The target is the death-on-curing protein from Pseudomonadota.

Target sequence: MPRDYLTVADVLGMHIVLMQRYGGAGGVRDPGALEAALFRPQTGYYADIIAEAAALLESLAINHPFVDGNKRIAFAAADVFLRINGWCLKRPSMVIHKEMLQLFETGTFDIAHIEPWLREFAMTQE

Starting nanobody, numbered sequentially along the chain: EVQLVESGGGLVQAGGSLRLSCVASGIISSNNYMAWYRQPPGNERDWVATIYGDIKGYADSVKGRFTVSRDNAKNTLYLQMNSLEPEDTATYYCWDANRSIWGQGTLVTVSS

Backbone model:
């Protein structure tokens, strides 16, 4: 089944909502970095949707395409990407967010650690 | 193919005002995420202001001095720049995120 990938417009709409909710500047620091992050899962390099979600999550968080909220949008985008393709994350969002921040704090926020982490709780929807 | 053309740049004294326009050759609407950027001489392109529907955002360096707006009937994005400072000297670009297109830029020079 063909994958539904997030567009720049999708992510920008999500980011504005997140900044209204949590605070922060609503600008895109680097549009090219945003486009690159959204394209990375579409390269055909990644074995399955979990690997694609991990690449998306890593790229949005690390490329810093936004002025503020890069970690929050990275998680939200990966979560939405999985859901529109028939998957869900079976772990409370606050727990996932704390675990994501721990990956940053320990210097292990890269696809090699993110992908197995997501596999622990990503499941197909029924 | 849609193009964006900026205008309204020029030389202005510190404390002055300018209004930049970005005219699109196609339809833009409240669903278009539009933004202004500026590139100071010898520097990276920086975000200035964003408009999406009724939501507007500004870089800290321009808050209270710059206002972004849109006239959908004219397919035009505006940037009103007041209380200009020499640090505002840059080429100003508009960006349509939905179409992933940029204008060619308009130069603003602010002298002391």
């Amino acid at each position: 089944m063909p994958r539904d990938y997030l567009t720049v417009a999708d992510v920008l709409g999500m980011h504005i909502v997140l900044m209204q909710r949590y605070g922060g500047a609503g600008g895109v620091r680097d549009p090219g970095a945003l486009e690159a992050a959204l394209f990375r899962p579409q390269t055909g390099y990644y074995a399955d949707i979990i690997a694609e979600a991990a690449a998306l999550l890593e790229s949005l968080a690390i490329n810093h395409p936004f002025v503020d909220g890069n970690k929050r949008i990275a998680f939200a985008a990966a979560d939405v990407f999985l859901r529109i393709n028939g998957w869900c994350l079976k772990r409370p969002s606050m727990v996932i967010h704390k675990e994501m921040l721990q990956l940053f704090e320990t210097g292990t926020f890269d696809i090699a650690h993110i992908e197995p982490w997501l596999r622990e709780f990503a499941m197909t929807q029924e | 193919e849609v193009q964006l053309v900026e205008s309204g740049g020029g030389l202005v004294q510190a404390g002055g005002s300018l209004r930049l326009s970005c005219v699109a050759s196609g339809i833009i609407s409240s669903n278009n995420y539009m933004a202004w950027y500026r590139q100071p001489p010898g520097n990276e392109r920086d975000w200035v202001a964003t408009i999406y529907g009724d939501i507007k955002g500004y870089a800290d360096s321009v808050k209270g001095r710059f206002t972004v707006s849109r006239d959908n009937a004219k397919n035009t994005l505006y940037l009103q720049m007041n209380s200009l400072e020499p640090e505002d000297t840059a080429t100003y670009y508009c960006w349509d995120a939905n179409r992933s297109i940029w204008g060619q830029g308009t130069l603003v020079t602010v002298s002391s």

All the structures and outcomes described here come from model predictions, and none has been measured in an experiment.

Does Gly57→Asp in the nanobody's CDR2 improve binding, or is it a liability? Neither; it is predicted to be about neutral. Gly57 makes no steady contact with the target, whereas the aspartate forms a hydrogen bond to the backbone of the target's Gly26. A new bond need not be a net gain, perhaps because the carboxylate gives up favorable interactions with water to make it. The starting design remains the parent, the best design so far and the base for each new mutant.

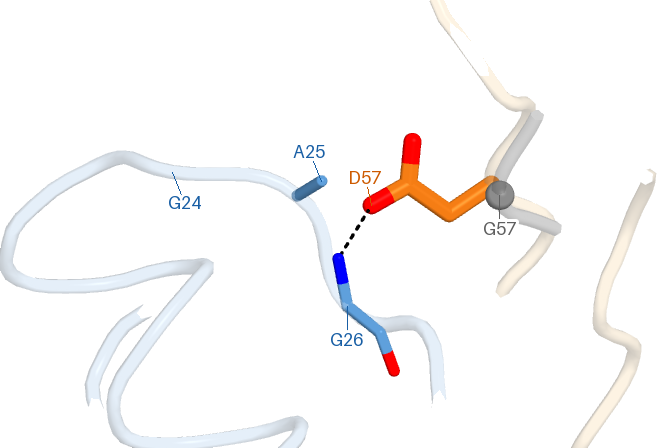
Gly57→Asp near the target's Gly24, Ala25 and Gly26, with the old side chain in gray, the new one in orange and target residues in blue. In every panel, a dashed line is a polar contact in that particular model; the text counts only contacts that most of the models share.

Does the Thr50→Gly mutant represent an improvement in binding to the target? No, the prediction is a large regression. Thr50, in CDR2, only grazes the target's Gly26 and Gly27, yet without its side chain the nanobody has no reliable modelled position on the target. Such light contacts hardly explain the loss. Threonine favors β-strands and glycine loosens them, so its job may be partly structural.

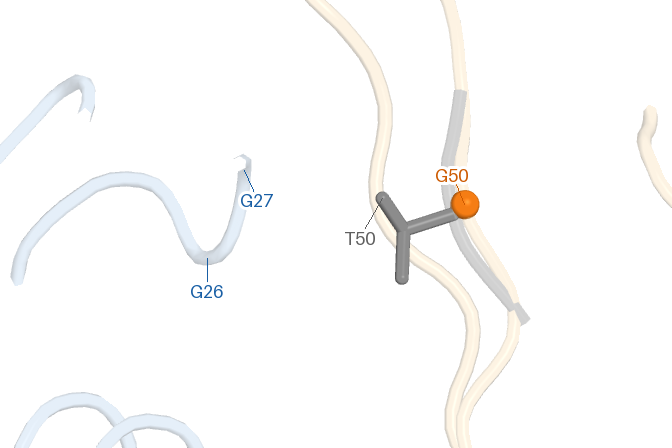
Thr50→Gly, overlaid on the parent's pose, with the target's Gly26 and Gly27.

Is Asn98→Leu likely to improve, impair or maintain binding? It likely impairs it, and severely. Asn98, in CDR3, brushes the target's Ala9. Leucine might seem a natural partner for that methyl group, but the mutant cannot be placed on the target with confidence. The contacts leave the cause open; the loop may depend on asparagine's shape or polar amide.

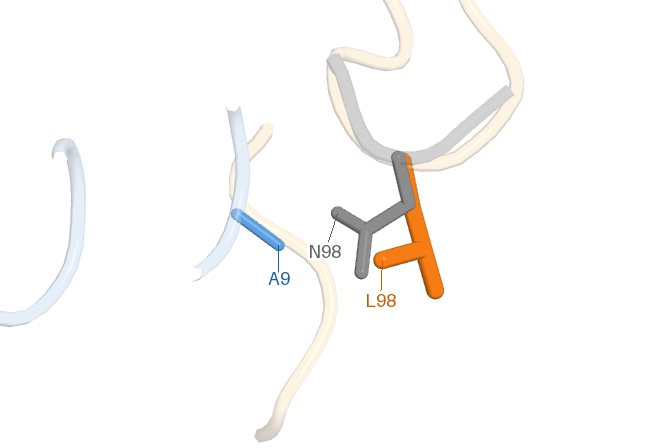
Asn98→Leu beside the target's Ala9.

Does Ala97→Met, one position earlier in CDR3, help binding or hurt it? It is predicted to hurt badly. Ala97 lies in light contact with the target's Val8 and Leu12, both on a helix, and the methionine mutant yields no dependable complex. A greasy side chain suits these neighbors chemically, so a lack of room is the more plausible problem.

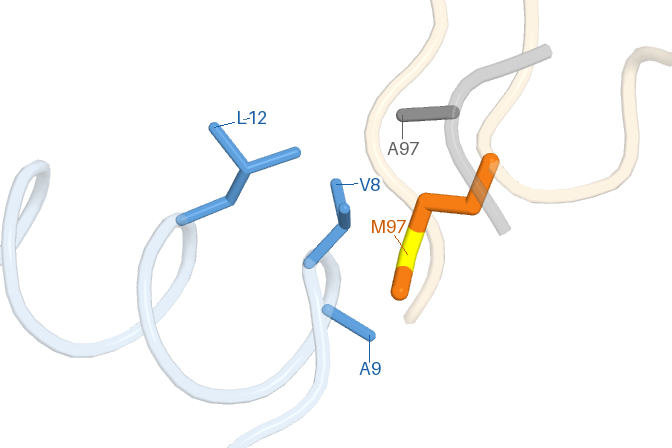
Ala97→Met, overlaid on the parent's pose, with the target's Val8, Ala9 and Leu12.

Is the Tyr52→Arg mutant a better binder than its parent? No, it is predicted to be far worse. The CDR2 tyrosine rests against the target's Gly13 and Ile16, and with arginine the binding arrangement becomes uncertain. A glycine in a helix leaves a shallow patch that a flat ring can cover. A flexible, charged side chain is probably a poor substitute there, with no acid among those partners to pair with.

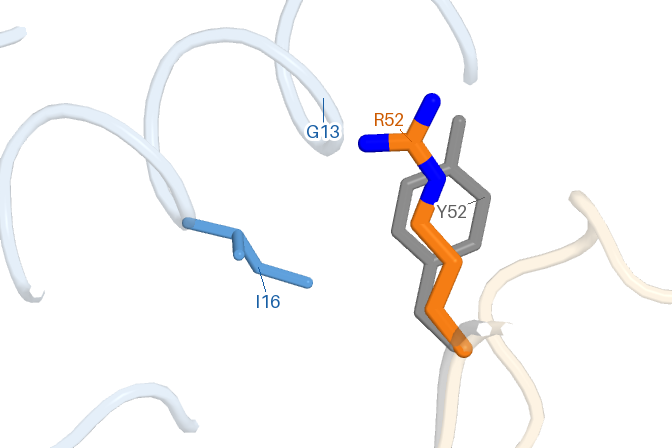
Tyr52→Arg, overlaid on the parent's pose, with the target's Gly13 and Ile16.

Should we expect Tyr33→His in CDR1 to strengthen, weaken or preserve binding? Expect it to weaken binding sharply. Tyr33 nestles against the target's Leu12, Ile16 and Val28 and forms a hydrogen bond to the backbone of its Gly26. The histidine mutant has no well-defined fit. Although still aromatic, histidine is smaller and more polar, and presumably covers this hydrophobic cluster less well.

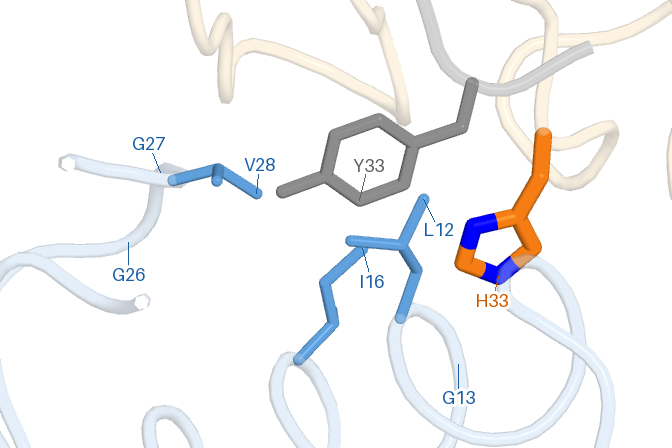
Tyr33→His among the target's Leu12, Ile16, Gly26 and Val28.

Is Ala97→Tyr an asset for binding, or a liability? It is a serious liability in the prediction. Replacing the methyl group that skims the target's Val8 and Leu12 with a ring leaves no trustworthy model of the complex. Together with the methionine result, this suggests that a light contact does not necessarily mark a cavity waiting to be filled.

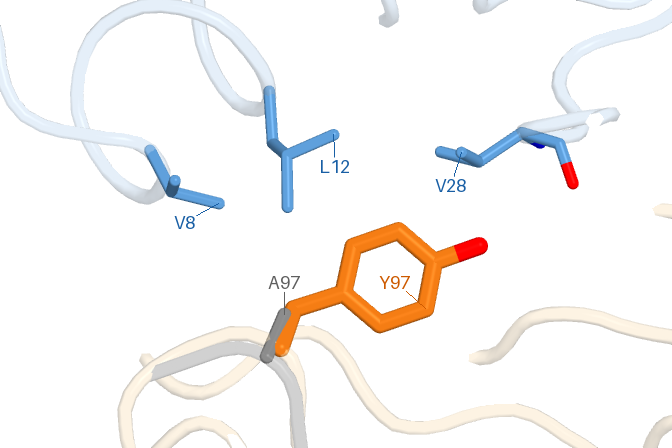
Ala97→Tyr, overlaid on the parent's pose, with the target's Val8, Leu12 and Val28.

Does the Trp95→Tyr mutant improve on the parent? No, predicted binding falls a long way. Trp95, at the base of CDR3, spans the target's Leu12, Val28 and Pro31, and tyrosine in its place gives no convincing docked structure. The swap looks conservative, but a single ring probably cannot bridge these nonpolar side chains as tryptophan's fused rings do.

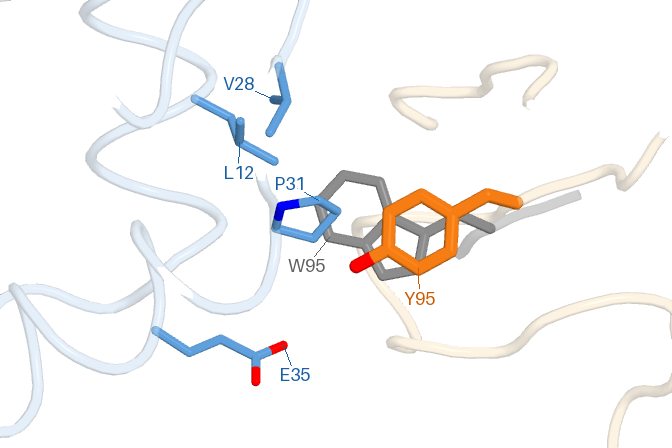
Trp95→Tyr with the target's Leu12, Val28, Pro31 and Glu35.

Will Ala97→Gly raise, lower or maintain affinity? It is predicted to raise it substantially. Glycine makes the same glancing contacts with the target's Val8 and Leu12 as alanine, so new partners do not explain the gain. Removing the methyl group may relieve crowding, or let CDR3 adopt a backbone shape that other residues resist. Either would fit the methionine and tyrosine results. Gly97 is carried forward, and this mutant becomes the parent.

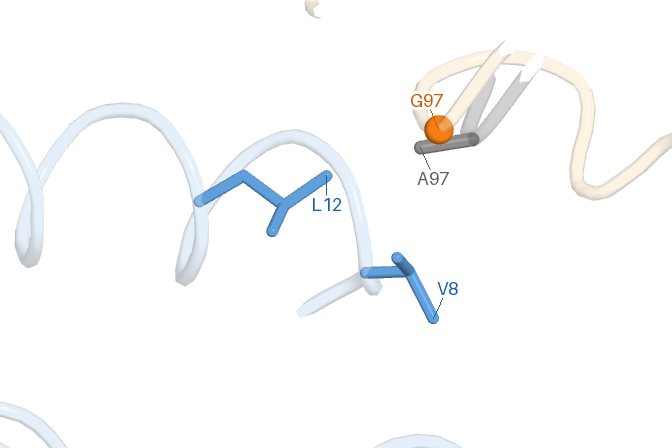
Ala97→Gly next to the target's Val8 and Leu12.

On this new parent, does Trp95→Glu benefit binding or harm it? The predicted harm is large. The indole that covers the target's Leu12, Val28 and Pro31 gives way to a smaller, charged side chain, and the nanobody no longer settles clearly on the target. Burying a carboxylate against hydrocarbons is costly. Since tyrosine also falls short, the site seems to need breadth as well as hydrophobicity.

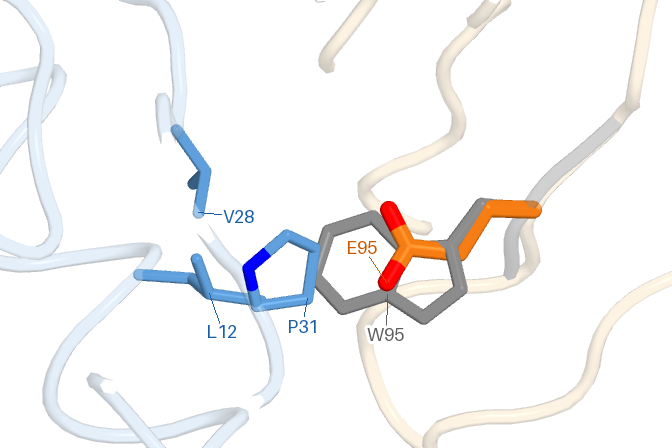
Trp95→Glu, overlaid on the parent's pose, with the target's Leu12, Val28 and Pro31.

Does the Ser100→Asp mutant mark a step forward in binding? No, it is a long step back in the prediction. Ser100, in CDR3, forms a hydrogen bond with the target's Glu35, and the aspartate mutant has no secure placement. The likely reason is that a hydrogen bond donor has been replaced by a negative charge, which would repel the glutamate.

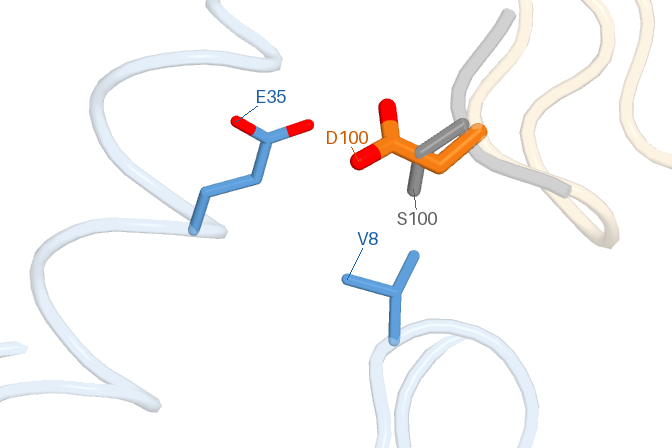
Ser100→Asp near the target's Val8 and Glu35.

Is Thr50→His likely to improve, impair or maintain binding? It likely impairs it. In this parent, Thr50 lightly touches the target's Ile16, Gly26 and Gly27. Histidine presses more firmly on Gly26, but its neighbors pay for it: the nanobody's Tyr33 loses its hydrogen bond to the Gly26 backbone, and the framework residue Trp47 loses contact with the target's Ala25 and Val67. The ring may nudge the target's loop out of register. With glycine also unfavorable, threonine looks about the right size, and it stays.

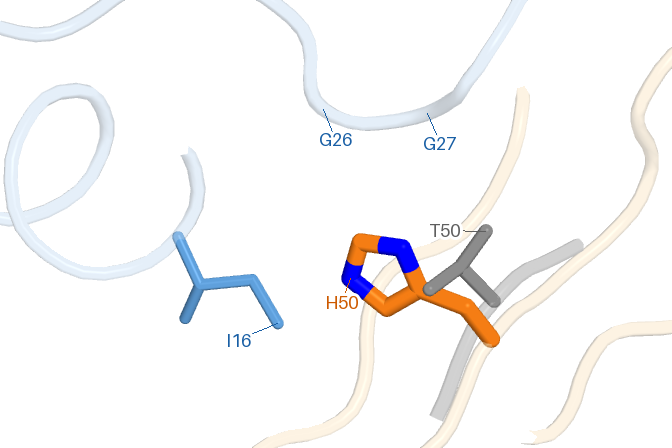
Thr50→His with the target's Ile16, Gly26 and Gly27.

Does Ser100→Thr improve binding, or is it a liability? It improves predicted binding. Serine's hydrogen bond to the target's Glu35 gives way to packing against both Glu35 and Val8, while elsewhere the nanobody's Trp47 loses touch with the target's Ala25. Threonine's extra methyl group plausibly supplies useful nonpolar contact without bringing aspartate's charge, and the hydrogen bond appears dispensable. Thr100 joins Gly97 in the new parent.

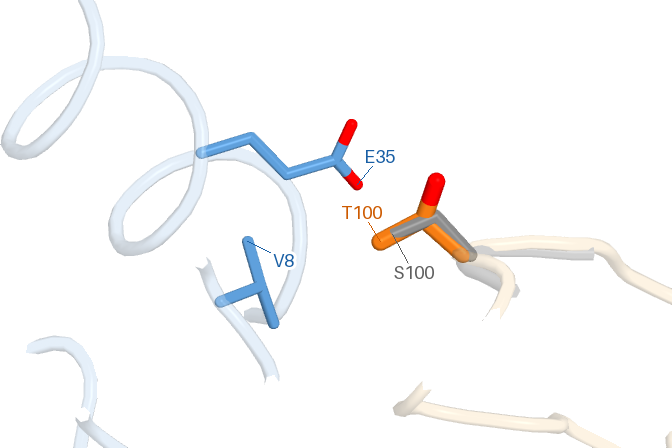
Ser100→Thr with the target's Val8 and Glu35.

Is the Gly97→Val mutant an advance in binding? No, it is a major predicted setback. Gly97 now sits just within reach of the target's Val8, Ala9 and Leu12, and with valine the complex cannot be modelled reliably. Valine branches right next to the backbone, so it could both crowd the helix and restrict the loop's shape.

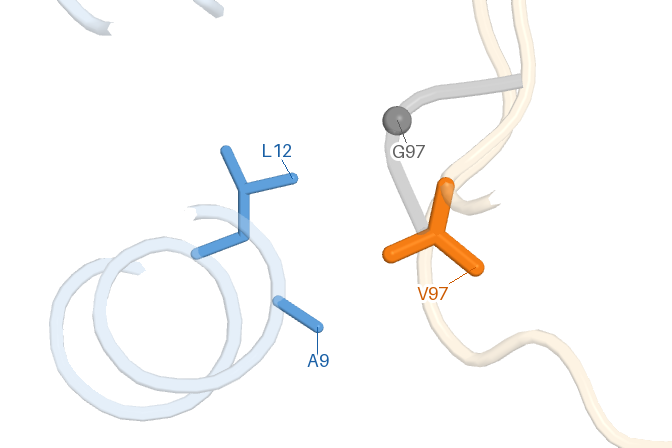
Gly97→Val, overlaid on the parent's pose, with the target's Ala9 and Leu12.

Would Asn98→Gly be expected to strengthen, weaken or preserve binding? It is expected to weaken it. In this parent, Asn98 sits snugly against the target's Ala9, whereas glycine makes only faint contact with Ala9 and Leu12. Lost packing may be the cost, along with the floppiness of consecutive glycines. Leucine fares badly here too, so simply having a side chain seems insufficient, and asparagine is kept.

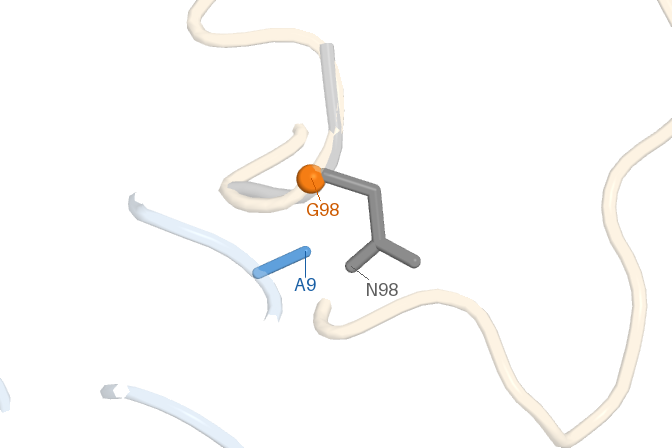
Asn98→Gly beside the target's Ala9.

Does Gly97→Lys help binding or hinder it? It is predicted to hinder it greatly. Where glycine lies lightly against the target's Val8, Ala9 and Leu12, lysine leaves the nanobody without a credible binding position. Its charge is a poor match for these residues, but uncharged replacements also do badly, so bulk is the simpler explanation.

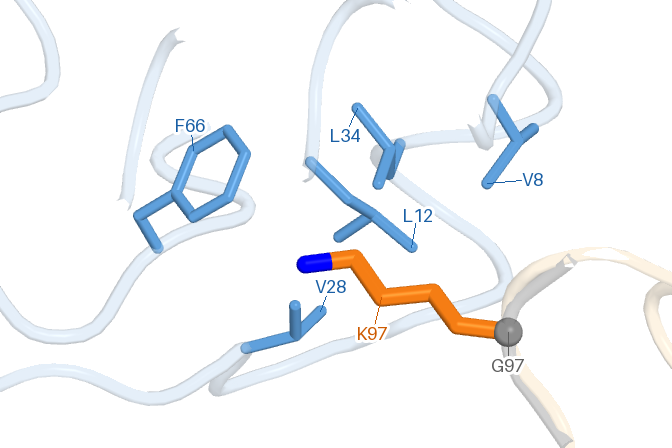
Gly97→Lys, overlaid on the parent's pose, with the target's Val8, Leu12, Val28, Leu34 and Phe66.

Does the Tyr33→Ile mutant bind the target better? No, it is predicted to bind much less well. Tyr33 still lies against the target's Leu12, Ile16 and Val28, though its hydrogen bond is not evident in this parent. The isoleucine mutant finds no clear fit. Its chemistry matches those partners, which suggests that it lacks the ring's reach and flat shape.

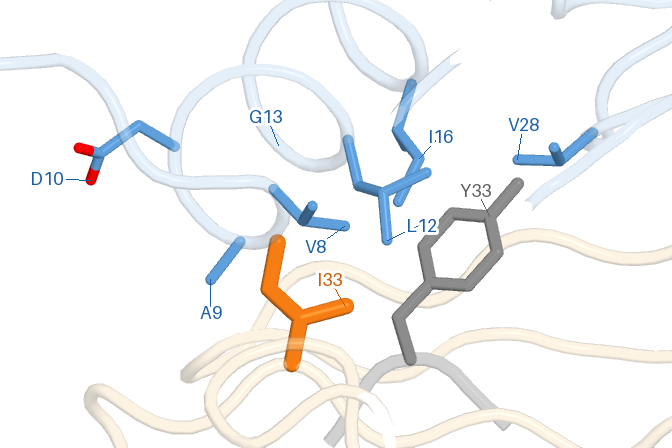
Tyr33→Ile with the target's Leu12, Ile16, Val28 and nearby residues.

Is Tyr33→Met likely to improve, impair or maintain binding? It likely impairs it heavily. Methionine is longer and more adaptable than isoleucine, yet putting it in place of the ring that meets the target's Leu12, Ile16 and Val28 again leaves the complex uncertain. Taken together, histidine, isoleucine and methionine point to a need for a large aromatic surface.

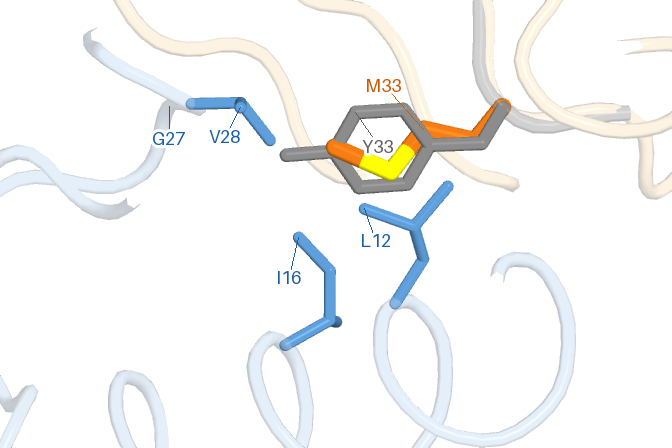
Tyr33→Met, overlaid on the parent's pose, with the target's Leu12, Ile16, Gly27 and Val28.

The best design overall carries Ala97→Gly/Ser100→Thr. It is predicted to bind far better than the starting nanobody, and its interface is modelled with confidence.

Final sequence: EVQLVESGGGLVQAGGSLRLSCVASGIISSNNYMAWYRQPPGNERDWVATIYGDIKGYADSVKGRFTVSRDNAKNTLYLQMNSLEPEDTATYYCWDGNRTIWGQGTLVTVSS

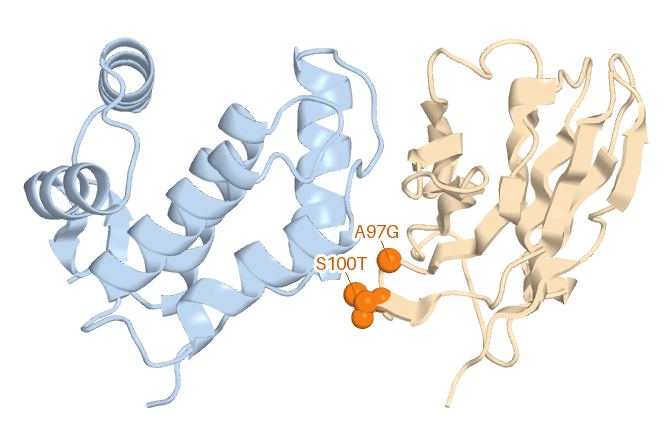
The final complex, with the target in pale blue, the nanobody in pale orange and the substituted positions as orange spheres.

What the predictions favor against this target is broad aromatic cover for its hydrophobic patch of Leu12, Ile16, Val28 and Pro31. The nanobody's Tyr33 and Trp95 provide the core, and Tyr52 adds a ring against the target's Ile16. None of them tolerates the replacements tried, whether charged, aliphatic or a smaller ring.

Several untested nanobody residues complete the modelled interface. Tyr37 forms a hydrogen bond to the backbone of the target's Val28 and, like Trp102, leans on its Pro31. Trp47 covers the target's Gly26, Gly27 and Val67, while Ile55 meets its Ile16 and Gln20.

Around that core, the predictions favor small residues in the nanobody: glycine at position 97 against the target's helix, asparagine at 98 on its Ala9, threonine at 100 between its Val8 and Glu35, and threonine at 50 beside its glycine-rich loop. They argue against any added bulk at 97, an acid facing Glu35, and glycine at 50 or 98, where a modest side chain seems to earn its place.